A lone tryptophan is the only aromatic residue at this site on a DUF2383 domain-containing protein from Shewanella. It sits toward one end of a mostly helical surface of alanines and isoleucines, with acidic side chains nearby and lysines toward the other end.

Target sequence: MTSNVAQHQTELSADIKLVNELIELTQTGVDFYTRANTTVDDYSLKRIFIAQIKTYQGMLARFRQLLAQTLQQMGSHIGAHSVPPSQTRPYADVDALLIKQQLADALAVLCELERQRLNHLKQLIKKANHPRLISQLAEDIAWLQIHLDTLHLRSQAL

Starting minibinder, 63 residues: MILRLKALFEIIKELKFSKKQLVAIYKPQFEEFRNDPDPSEEEKKFFKEFEEFVKERIKKKEE

A model of the two together, with the target as the first chain:
Amino acid sequence: MTSNVAQHQTELSADIKLVNELIELTQTGVDFYTRANTTVDDYSLKRIFIAQIKTYQGMLARFRQLLAQTLQQMGSHIGAHSVPPSQTRPYADVDALLIKQQLADALAVLCELERQRLNHLKQLIKKANHPRLISQLAEDIAWLQIHLDTLHLRSQAL
Amino acid sequence: MILRLKALFEIIKELKFSKKQLVAIYKPQFEEFRNDPDPSEEEKKFFKEFEEFVKERIKKKEE
Repeated sequence: MTSNVAQHQTELSADIKLVNELIELTQTGVDFYTRANTTVDDYSLKRIFIAQIKTYQGMLARFRQLLAQTLQQMGSHIGAHSVPPSQTRPYADVDALLIKQQLADALAVLCELERQRLNHLKQLIKKANHPRLISQLAEDIAWLQIHLDTLHLRSQAL
Repeated sequence: MILRLKALFEIIKELKFSKKQLVAIYKPQFEEFRNDPDPSEEEKKFFKEFEEFVKERIKKKEE
């Protein structure tokens, strides 16, 4: 006997928490691939990293737009809702290996990390309620899978 | 377009989405394809397969 109004507000609140988590995850990716692109000299890798940056930047913009729209639907008058910086550094080992020019090891670690992050996104989409969030995240997961496959092939070719 | 659709199809095959989620994923793709004035034969064939899979998955969940 759950009220439709109460269920709708619960779903909006859950989606806000989900979108905030997605923004943090996405921002971390943008920051890493930007650093990685300046660090590597390999043009094929630079193209792969640039594609990742573009995908993550597009995701970030859309998630921020969804967050703003969802907060407005809840009647929030408070300004930008920001996510505190994460204390985790998921790319730290990859950063270190790239700086040491241990490219093969760096790409192997990066592939496994991106696989784990993609699996995390697959779990998050199962929790999404808003149709636009679901459709956008599904497309983003599809692109990230394509990027992971490309990265993995390049890693194997080293 | 076709590479993304193939990846999306694999995701739908892998994950057990609810009916609501499947519709949300499929509907924008169908609208994009329907509005394409000149889809390739590969795109037509793929989308037919994609649509059939989604309909079968939805039918399975309803029964």

The binder meets this surface with its first two helices and the loop between them. Below, residues numbered above 100 are the target's and all others are the binder's. Each variant is made from, and compared with, the best design so far, called the incumbent. All structures and shifts in binding come from computation, not experiment.

## Variant 1: L15Y/K20N

The binder's Leu15, in the loop, rests on target Lys122, and Lys20 in helix 2 hydrogen-bonds to the backbone of Asn129. With L15Y/K20N, predicted affinity falls sharply. Tyr15 reaches both Lys122 and Lys126, but Asn20 has no steady partner and Glu14 stops packing on Lys122. These losses may outweigh what the ring adds.

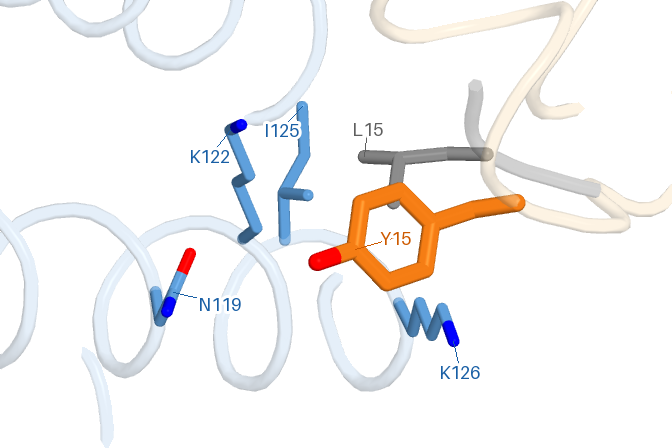
L15Y near Lys122 and Lys126, with the old side chain gray, the new one orange and target residues blue. These views use one predicted model apiece and draw its polar contacts as dashes; the text follows the consensus of the predictions, so the two can differ.

## Variant 2: I11L/L15V

Ile11 in helix 1 lies against Ile141 and Ala142, and Leu15 against Lys122. I11L/L15V is predicted to bind better and becomes the incumbent. Leu11 spans Lys122, Ala138 and Ile141, and Val15 touches Lys122 and Lys126, although Lys20 loses its hydrogen bond. Leucine branches farther from the backbone than isoleucine, which may suit both this surface and the helix, but either mutation could supply the gain.

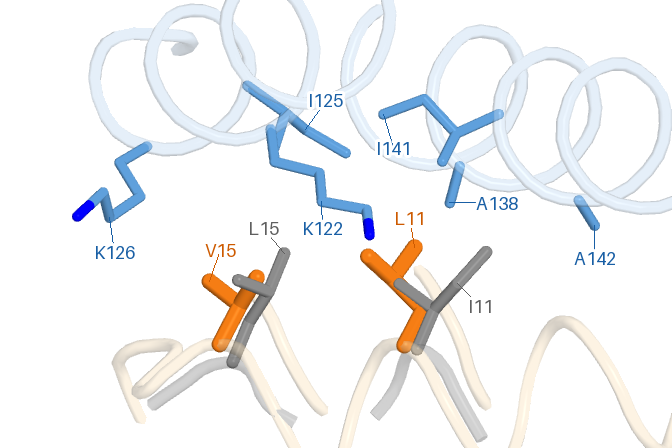
I11L/L15V among Lys122, Lys126, Ala138 and Ile141.

## Variant 3: L8Q/L11P

L8Q/L11P replaces two helix 1 leucines, which between them cover Lys122, Ala138, Ile141 and Ala142. The result is a far poorer predicted binder that cannot be placed reliably on the target. Proline probably disrupts the helix, while glutamine puts a polar group over a nonpolar patch.

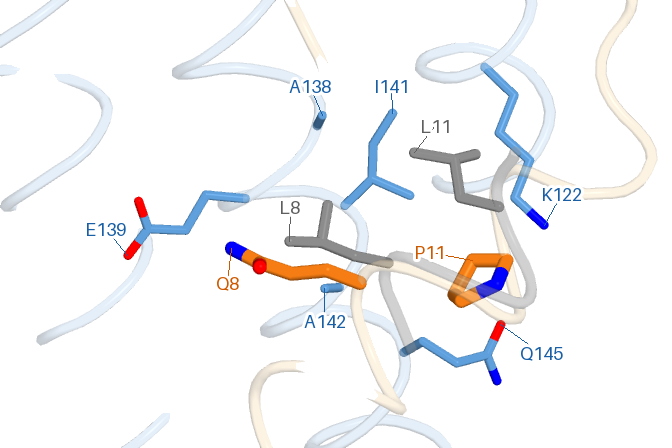
L8Q/L11P with Lys122, Ala138, Ile141 and Ala142.

## Variant 4: R4F/A7D/V15D/I25Y

In helix 1, Arg4 pairs with Glu139 and leans on Trp143, while Ala7 meets Ala142 and Ile146. Val15 touches Lys122 and Lys126, and Ile25 in helix 2 covers Ile134 and Ala138. Mutating all four sends predicted affinity far down, with no dependable pose. There are no contacts to interpret, though aspartate beside nonpolar residues and a bulky Tyr25 are plausible liabilities.

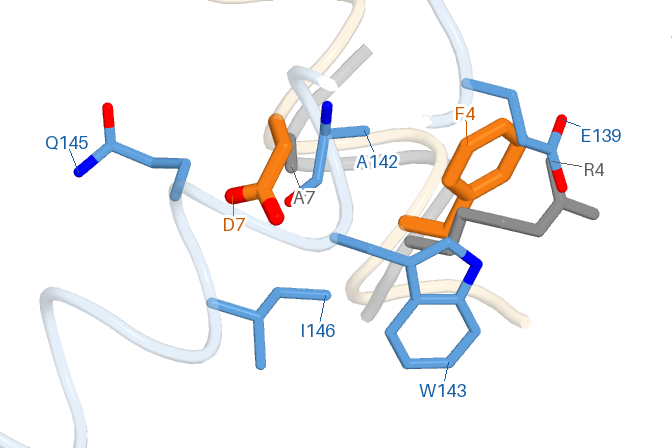
R4F/A7D laid onto the incumbent's pose, near Glu139, Ala142, Trp143 and Ile146.

## Variant 5: L8F/L11W/E14D

These mutations enlarge the two leucines around Ala138 and shorten Glu14, the helix 1 salt-bridge partner of Lys122. The variant is predicted to bind much worse. Phe8 adds contact with Glu139 and Trp11 with Ile125, but Asp14 no longer holds Lys122 and Gln29 loses its hydrogen bond to Glu139. The large rings may touch more while fitting less well.

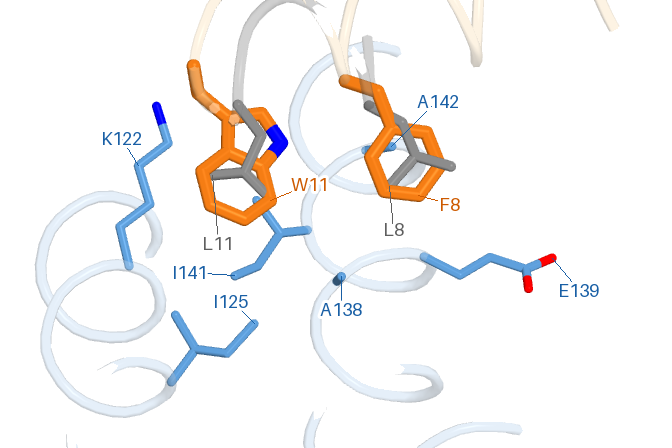
L8F/L11W against Ile125, Ala138, Glu139 and Ile141.

## Variant 6: R4K/A7F/A24L

Arg4 engages Glu139 and Trp143, Ala7 faces Ala142 and Ile146, and Ala24 in helix 2 sits on Pro131 and Ile134. R4K/A7F/A24L is a poorer predicted binder. All three positions keep their partners and Phe7 adds Gln145, but Gln21 loses its hydrogen bond to the Ile125 backbone. Extra bulk at the two alanine positions may nudge the binder out of place.

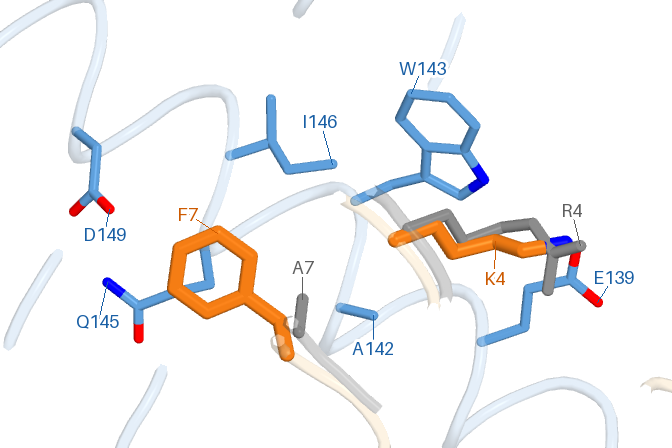
R4K/A7F beside Glu139, Trp143, Gln145 and Ile146.

## Variant 7: E14H/F17Y

Glu14 pairs with Lys122, and the loop's Phe17 rests on Ile125. E14H/F17Y leaves predicted affinity about level, so the incumbent stays. Tyr17 hydrogen-bonds to the Lys122 backbone and packs against Ile125 and Lys126, and Lys20 regains Asn129. Meanwhile His14 has no steady partner, Val15 leaves Lys126, and Gln21 loses Ile125 and Ile134. The gains and losses appear to cancel.

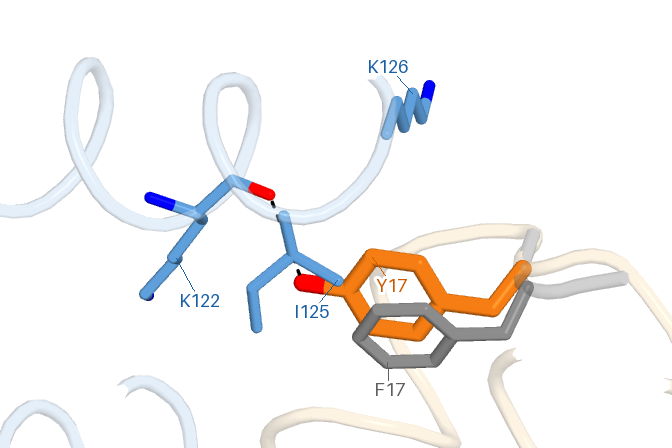
F17Y with Lys122, Ile125 and Lys126.

## Variant 8: R4L/A24Y

R4L/A24Y removes the arginine contacting Glu139 and Trp143 and enlarges the alanine on Pro131 and Ile134. Predicted binding is essentially unchanged, and neither mutation is kept. Leu4 retains only Trp143, while Tyr24 keeps both of alanine's partners. The Arg4 salt bridge therefore looks dispensable, unless the tyrosine compensates for it.

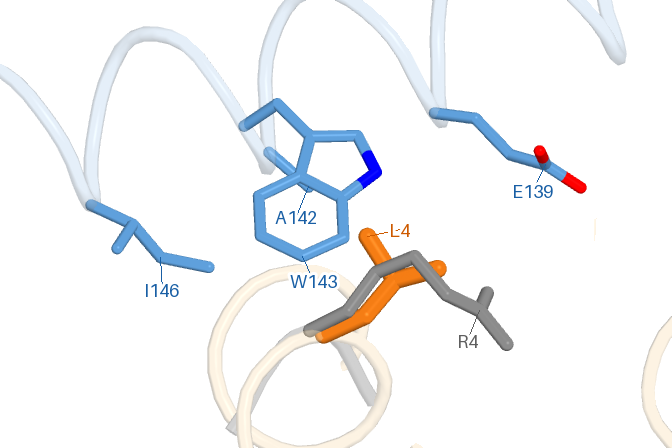
R4L near Glu139 and Trp143.

## Variant 9: L3R/R4M/A7E

At the start of helix 1, Leu3 touches Ile146, Arg4 contacts Glu139 and Trp143, and Ala7 meets Ala142 and Ile146. Predicted affinity rises with L3R/R4M/A7E, and all three mutations carry forward. Arg3 keeps Ile146, Met4 spreads over Glu139, Ala142 and Trp143, and Glu7 adds Gln145. Lys20 also recovers its bond to Asn129. Broader packing by long, flexible side chains may outweigh the cost of placing Glu7 near the similarly charged Asp149.

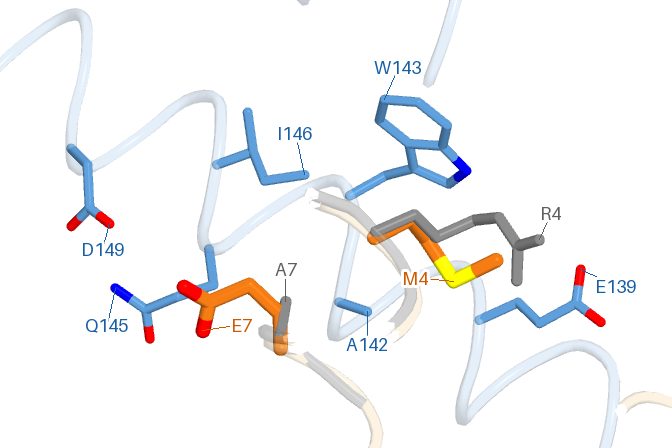
R4M/A7E with Glu139, Trp143, Gln145 and Asp149.

## Variant 10: A24V/I25A

On helix 2, Ala24 contacts Pro131 and Ile134, and Ile25 contacts Ile134 and Ala138. A24V/I25A is predicted to bind far worse. Val24 keeps the same partners, but Ala25 only grazes the target and Lys20 loses its hydrogen bond. Since position 24 accepts tyrosine in variant 8, the missing isoleucine is the likelier cause.

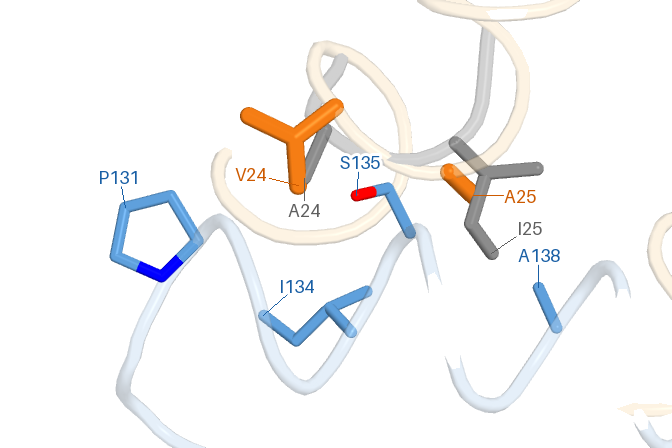
A24V/I25A facing Pro131, Ile134, Ser135 and Ala138.

## Variant 11: L8R/V15A/K20H

In the incumbent, Leu8 sits on Ala138, Val15 touches Lys126, and Lys20 bonds to the Asn129 backbone. After L8R/V15A/K20H, predicted affinity drops steeply and the binder's placement is uncertain. Burying a charge at position 8 is a reasonable suspect, though the other mutations could also cost contacts.

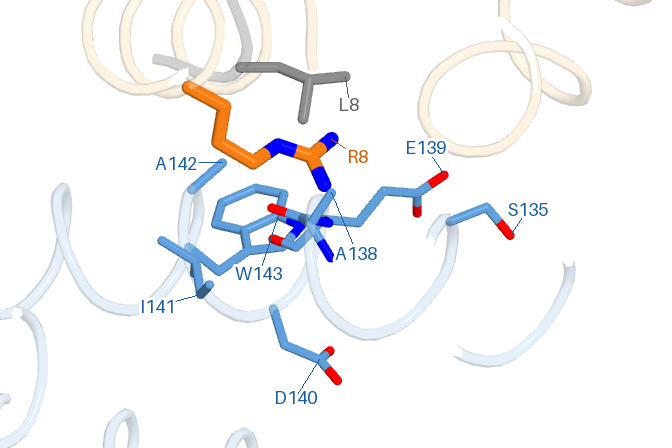
L8R laid onto the incumbent's pose, near Ala138, Glu139 and Ala142.

## Variant 12: E7R/L8I/L11I/P28A

Glu7 lies across Ala142, Gln145 and Ile146, Leu8 and Leu11 share Ala138, and Pro28 in helix 2 just brushes Ser135. Changing all four gives a much poorer predicted binder. Arg7 forms a salt bridge with Asp149 and Ala28 still brushes Ser135, but both isoleucines lose Ala138, Ile11 also loses Lys122, and binder Glu32 approaches Glu139. One favorable charge pair apparently cannot make up for disturbed central packing.

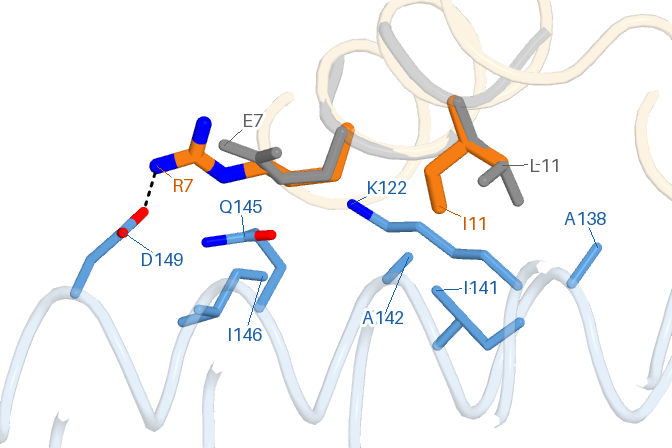
E7R/L11I with Ala138, Ile141, Ala142 and Asp149.

## Variant 13: F9A/K16P/F17L/E32K

Phe17 rests on Ile125, whereas Phe9 in helix 1, Lys16 in the loop and Glu32 in helix 2 have no steady target partners. This variant is a better predicted binder and takes over as incumbent. Pro16 packs against Lys126 and Lys32 forms a salt bridge with Glu139, while Leu17 only skims Ile125 and Ala9 stays out of contact. Elsewhere, Arg3 pairs with Asp149 and Pro28 settles on Ser135. Better charge matching and a stiffer loop may both contribute.

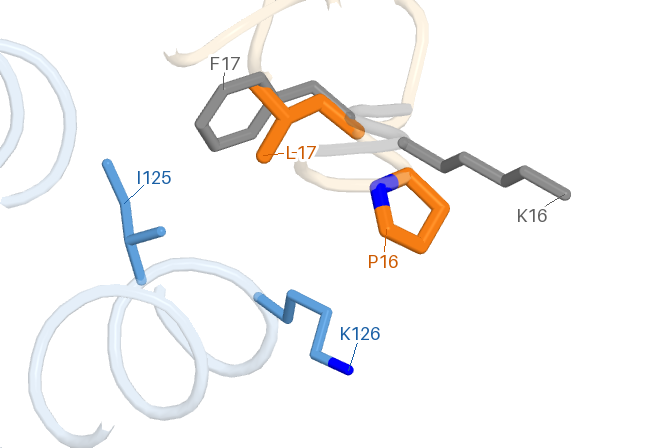
K16P/F17L beside Ile125 and Lys126.

## Variant 14: E7A/D38G/F46A

Glu7 contacts Ala142, Gln145 and Ile146, but neither Asp38, in a later loop, nor Phe46, in helix 3, steadily touches the target. With E7A/D38G/F46A, predicted affinity falls a long way and no trustworthy pose emerges. Besides shortening an interface side chain, these mutations may weaken the binder's own fold.

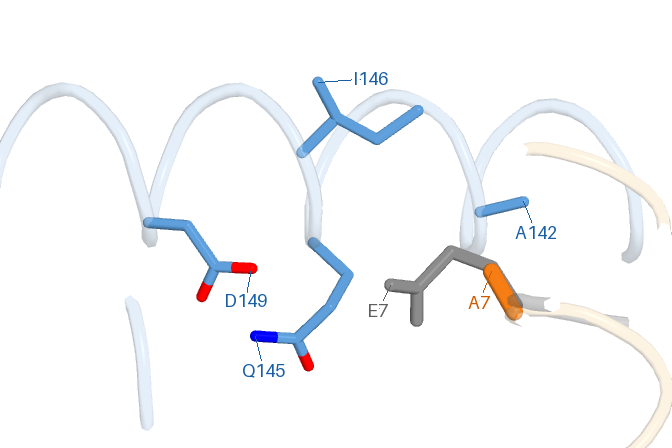
E7A laid onto the incumbent's pose, with Ala142, Gln145, Ile146 and Asp149.

## Variant 15: M4A/E14G/P16L/Q21R

Met4 covers Glu139, Ala142 and Trp143, Glu14 pairs with Lys122, and Pro16 touches Lys126. Gln21 in helix 2 lies on Ile134 and hydrogen-bonds to the backbones of Ile125, Lys126 and Ala128. With all four replaced, the design is predicted to bind far worse, in no well-defined position. Arginine probably cannot reproduce glutamine's bonding geometry, but too much changes to single it out.

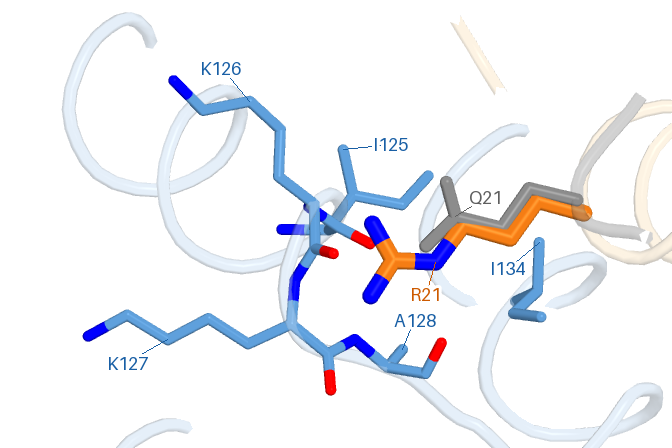
Q21R laid onto the incumbent's pose, near Ile125, Lys126, Ala128 and Ile134.

## Variant 16: E7D/L11I/Q29N

Three chemically conservative mutations alter Glu7 on Ala142, Gln145 and Ile146, Leu11 on Lys122, Ala138 and Ile141, and Gln29, which bonds to Glu139 from helix 2. Predicted affinity is much lower. Asp7 keeps only Ala142, Ile11 shifts to Ile141 and Ala142, and Asn29 scarcely reaches Glu139. Gln21 gains packing on Lys126, but Arg3 loses Asp149 and Pro28 leaves Ser135. Length and branching seem to matter even when chemistry is preserved.

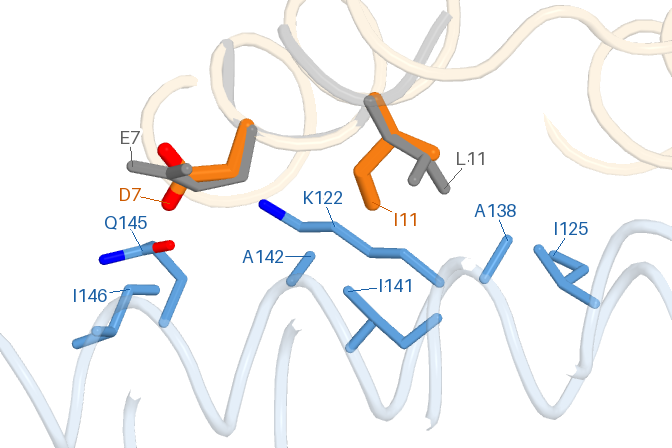
E7D/L11I among Lys122, Ile141, Ala142 and Gln145.

## Variant 17: R3D/L17T/Q21D/A24Y

Arg3 contacts Ile146 and Asp149, Leu17 skims Ile125, Gln21 bonds to the target backbone, and Ala24 sits on Pro131 and Ile134. The variant is a far poorer predicted binder, and its pose is unresolved. Asp3 would likely repel Asp149, and the Asp21 side chain cannot donate hydrogen bonds as glutamine does. A24Y, tolerated in variant 8, is a weaker suspect.

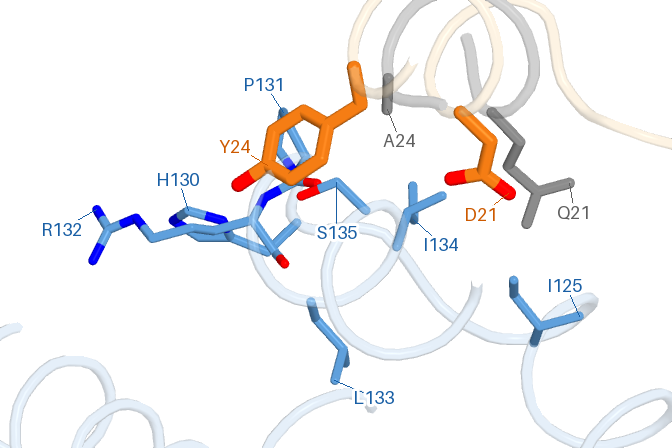
Q21D/A24Y laid onto the incumbent's pose, with Ile125, Pro131 and Ile134.

## Variant 18: R3M/L8K/E14K/K32H

Arg3, Glu14 and Lys32 form salt bridges with Asp149, Lys122 and Glu139 respectively, and Leu8 rests on Ala138. Predicted affinity falls greatly on replacing them. The binder shifts, with Lys8 engaging Ser135 and Glu139, Leu11 reaching Ala142 and Trp143, and Ile12 meeting Ala138. Met4 loses its packing, and Met3, Lys14 and His32 find no steady partners. The new lysines plausibly disfavor the old pose, one over nonpolar surface and the other facing Lys122.

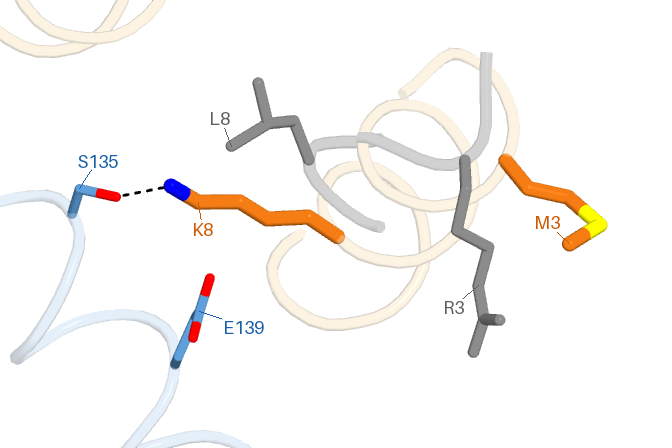
R3M/L8K with Ser135 and Glu139, the old binder laid onto the new pose.

## Variant 19: E7A/Q29A/D38G/K44R

Glu7 spans Ala142, Gln145 and Ile146, and Gln29 bonds to Glu139, while Asp38 and Lys44 in helix 3 lack steady target contacts. This combination is predicted to bind much worse. Ala7 misses Gln145 and Ala29 leaves Glu139. Although Leu8 gains Ala142, Arg3 loses its salt bridge and Leu11 loses Lys122. The trimmed interface is a likely cause, but variant 14 shares both E7A and D38G, so the glycine may matter too.

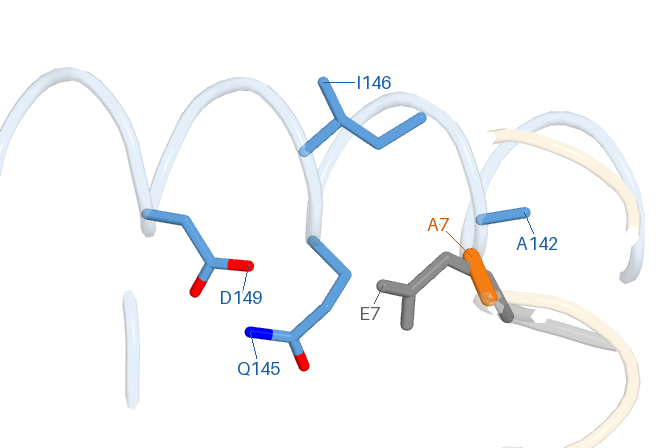
E7A beside Ala142, Gln145, Ile146 and Asp149.

## What the predictions favor

The best design is variant 13, which also carries the mutations of variants 2 and 9. It is predicted to bind far better than the starting design, with a confidently modelled interface.

Final sequence: MIRMLKELAELIKEVPLSKKQLVAIYKPQFEKFRNDPDPSEEEKKFFKEFEEFVKERIKKKEE

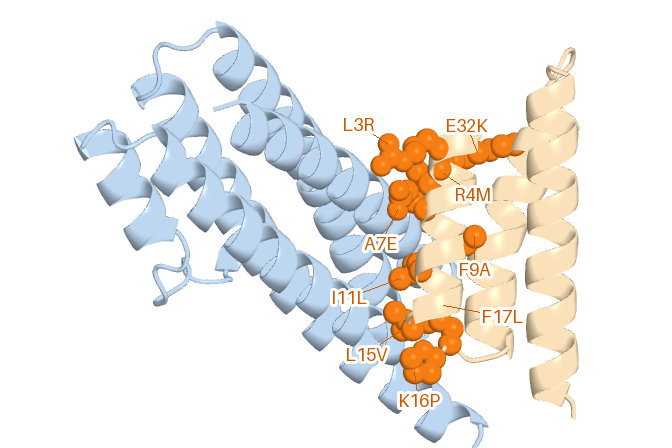
The whole final complex, with the target pale blue, the binder pale orange and side chains that differ from the start as orange spheres.

Because mutations always come in groups here, preferences at single positions are inferences. At the center, the predictions favor medium-sized aliphatic side chains: Leu8, Leu11 and Ile25 over the target's Ile134, Ala138 and Ile141, with alanine sufficient at position 24. Toward Trp143 and Ile146, they favor long, flexible side chains such as Arg3, Met4 and Glu7. In the loop, Val15 and Pro16 lie against the target's lysines.

Around this core, the favored design matches the target's polar groups. Lys20 and Gln21 bond to its backbone, Gln29 and Lys32 meet Glu139, Arg3 pairs with Asp149, and Glu14 pairs with Lys122, although that bridge may be exchangeable for other contacts.

The predictions argue against charged, polar or aromatic residues at position 8, isoleucine at 8 or 11, and proline or tryptophan at 11. They also discourage shrinking or enlarging Ile25, replacing Gln21, shortening Glu7 or Gln29, and reversing the charges at 3 and 14. Even residues away from the target deserve care, since they may hold the binding helices in place.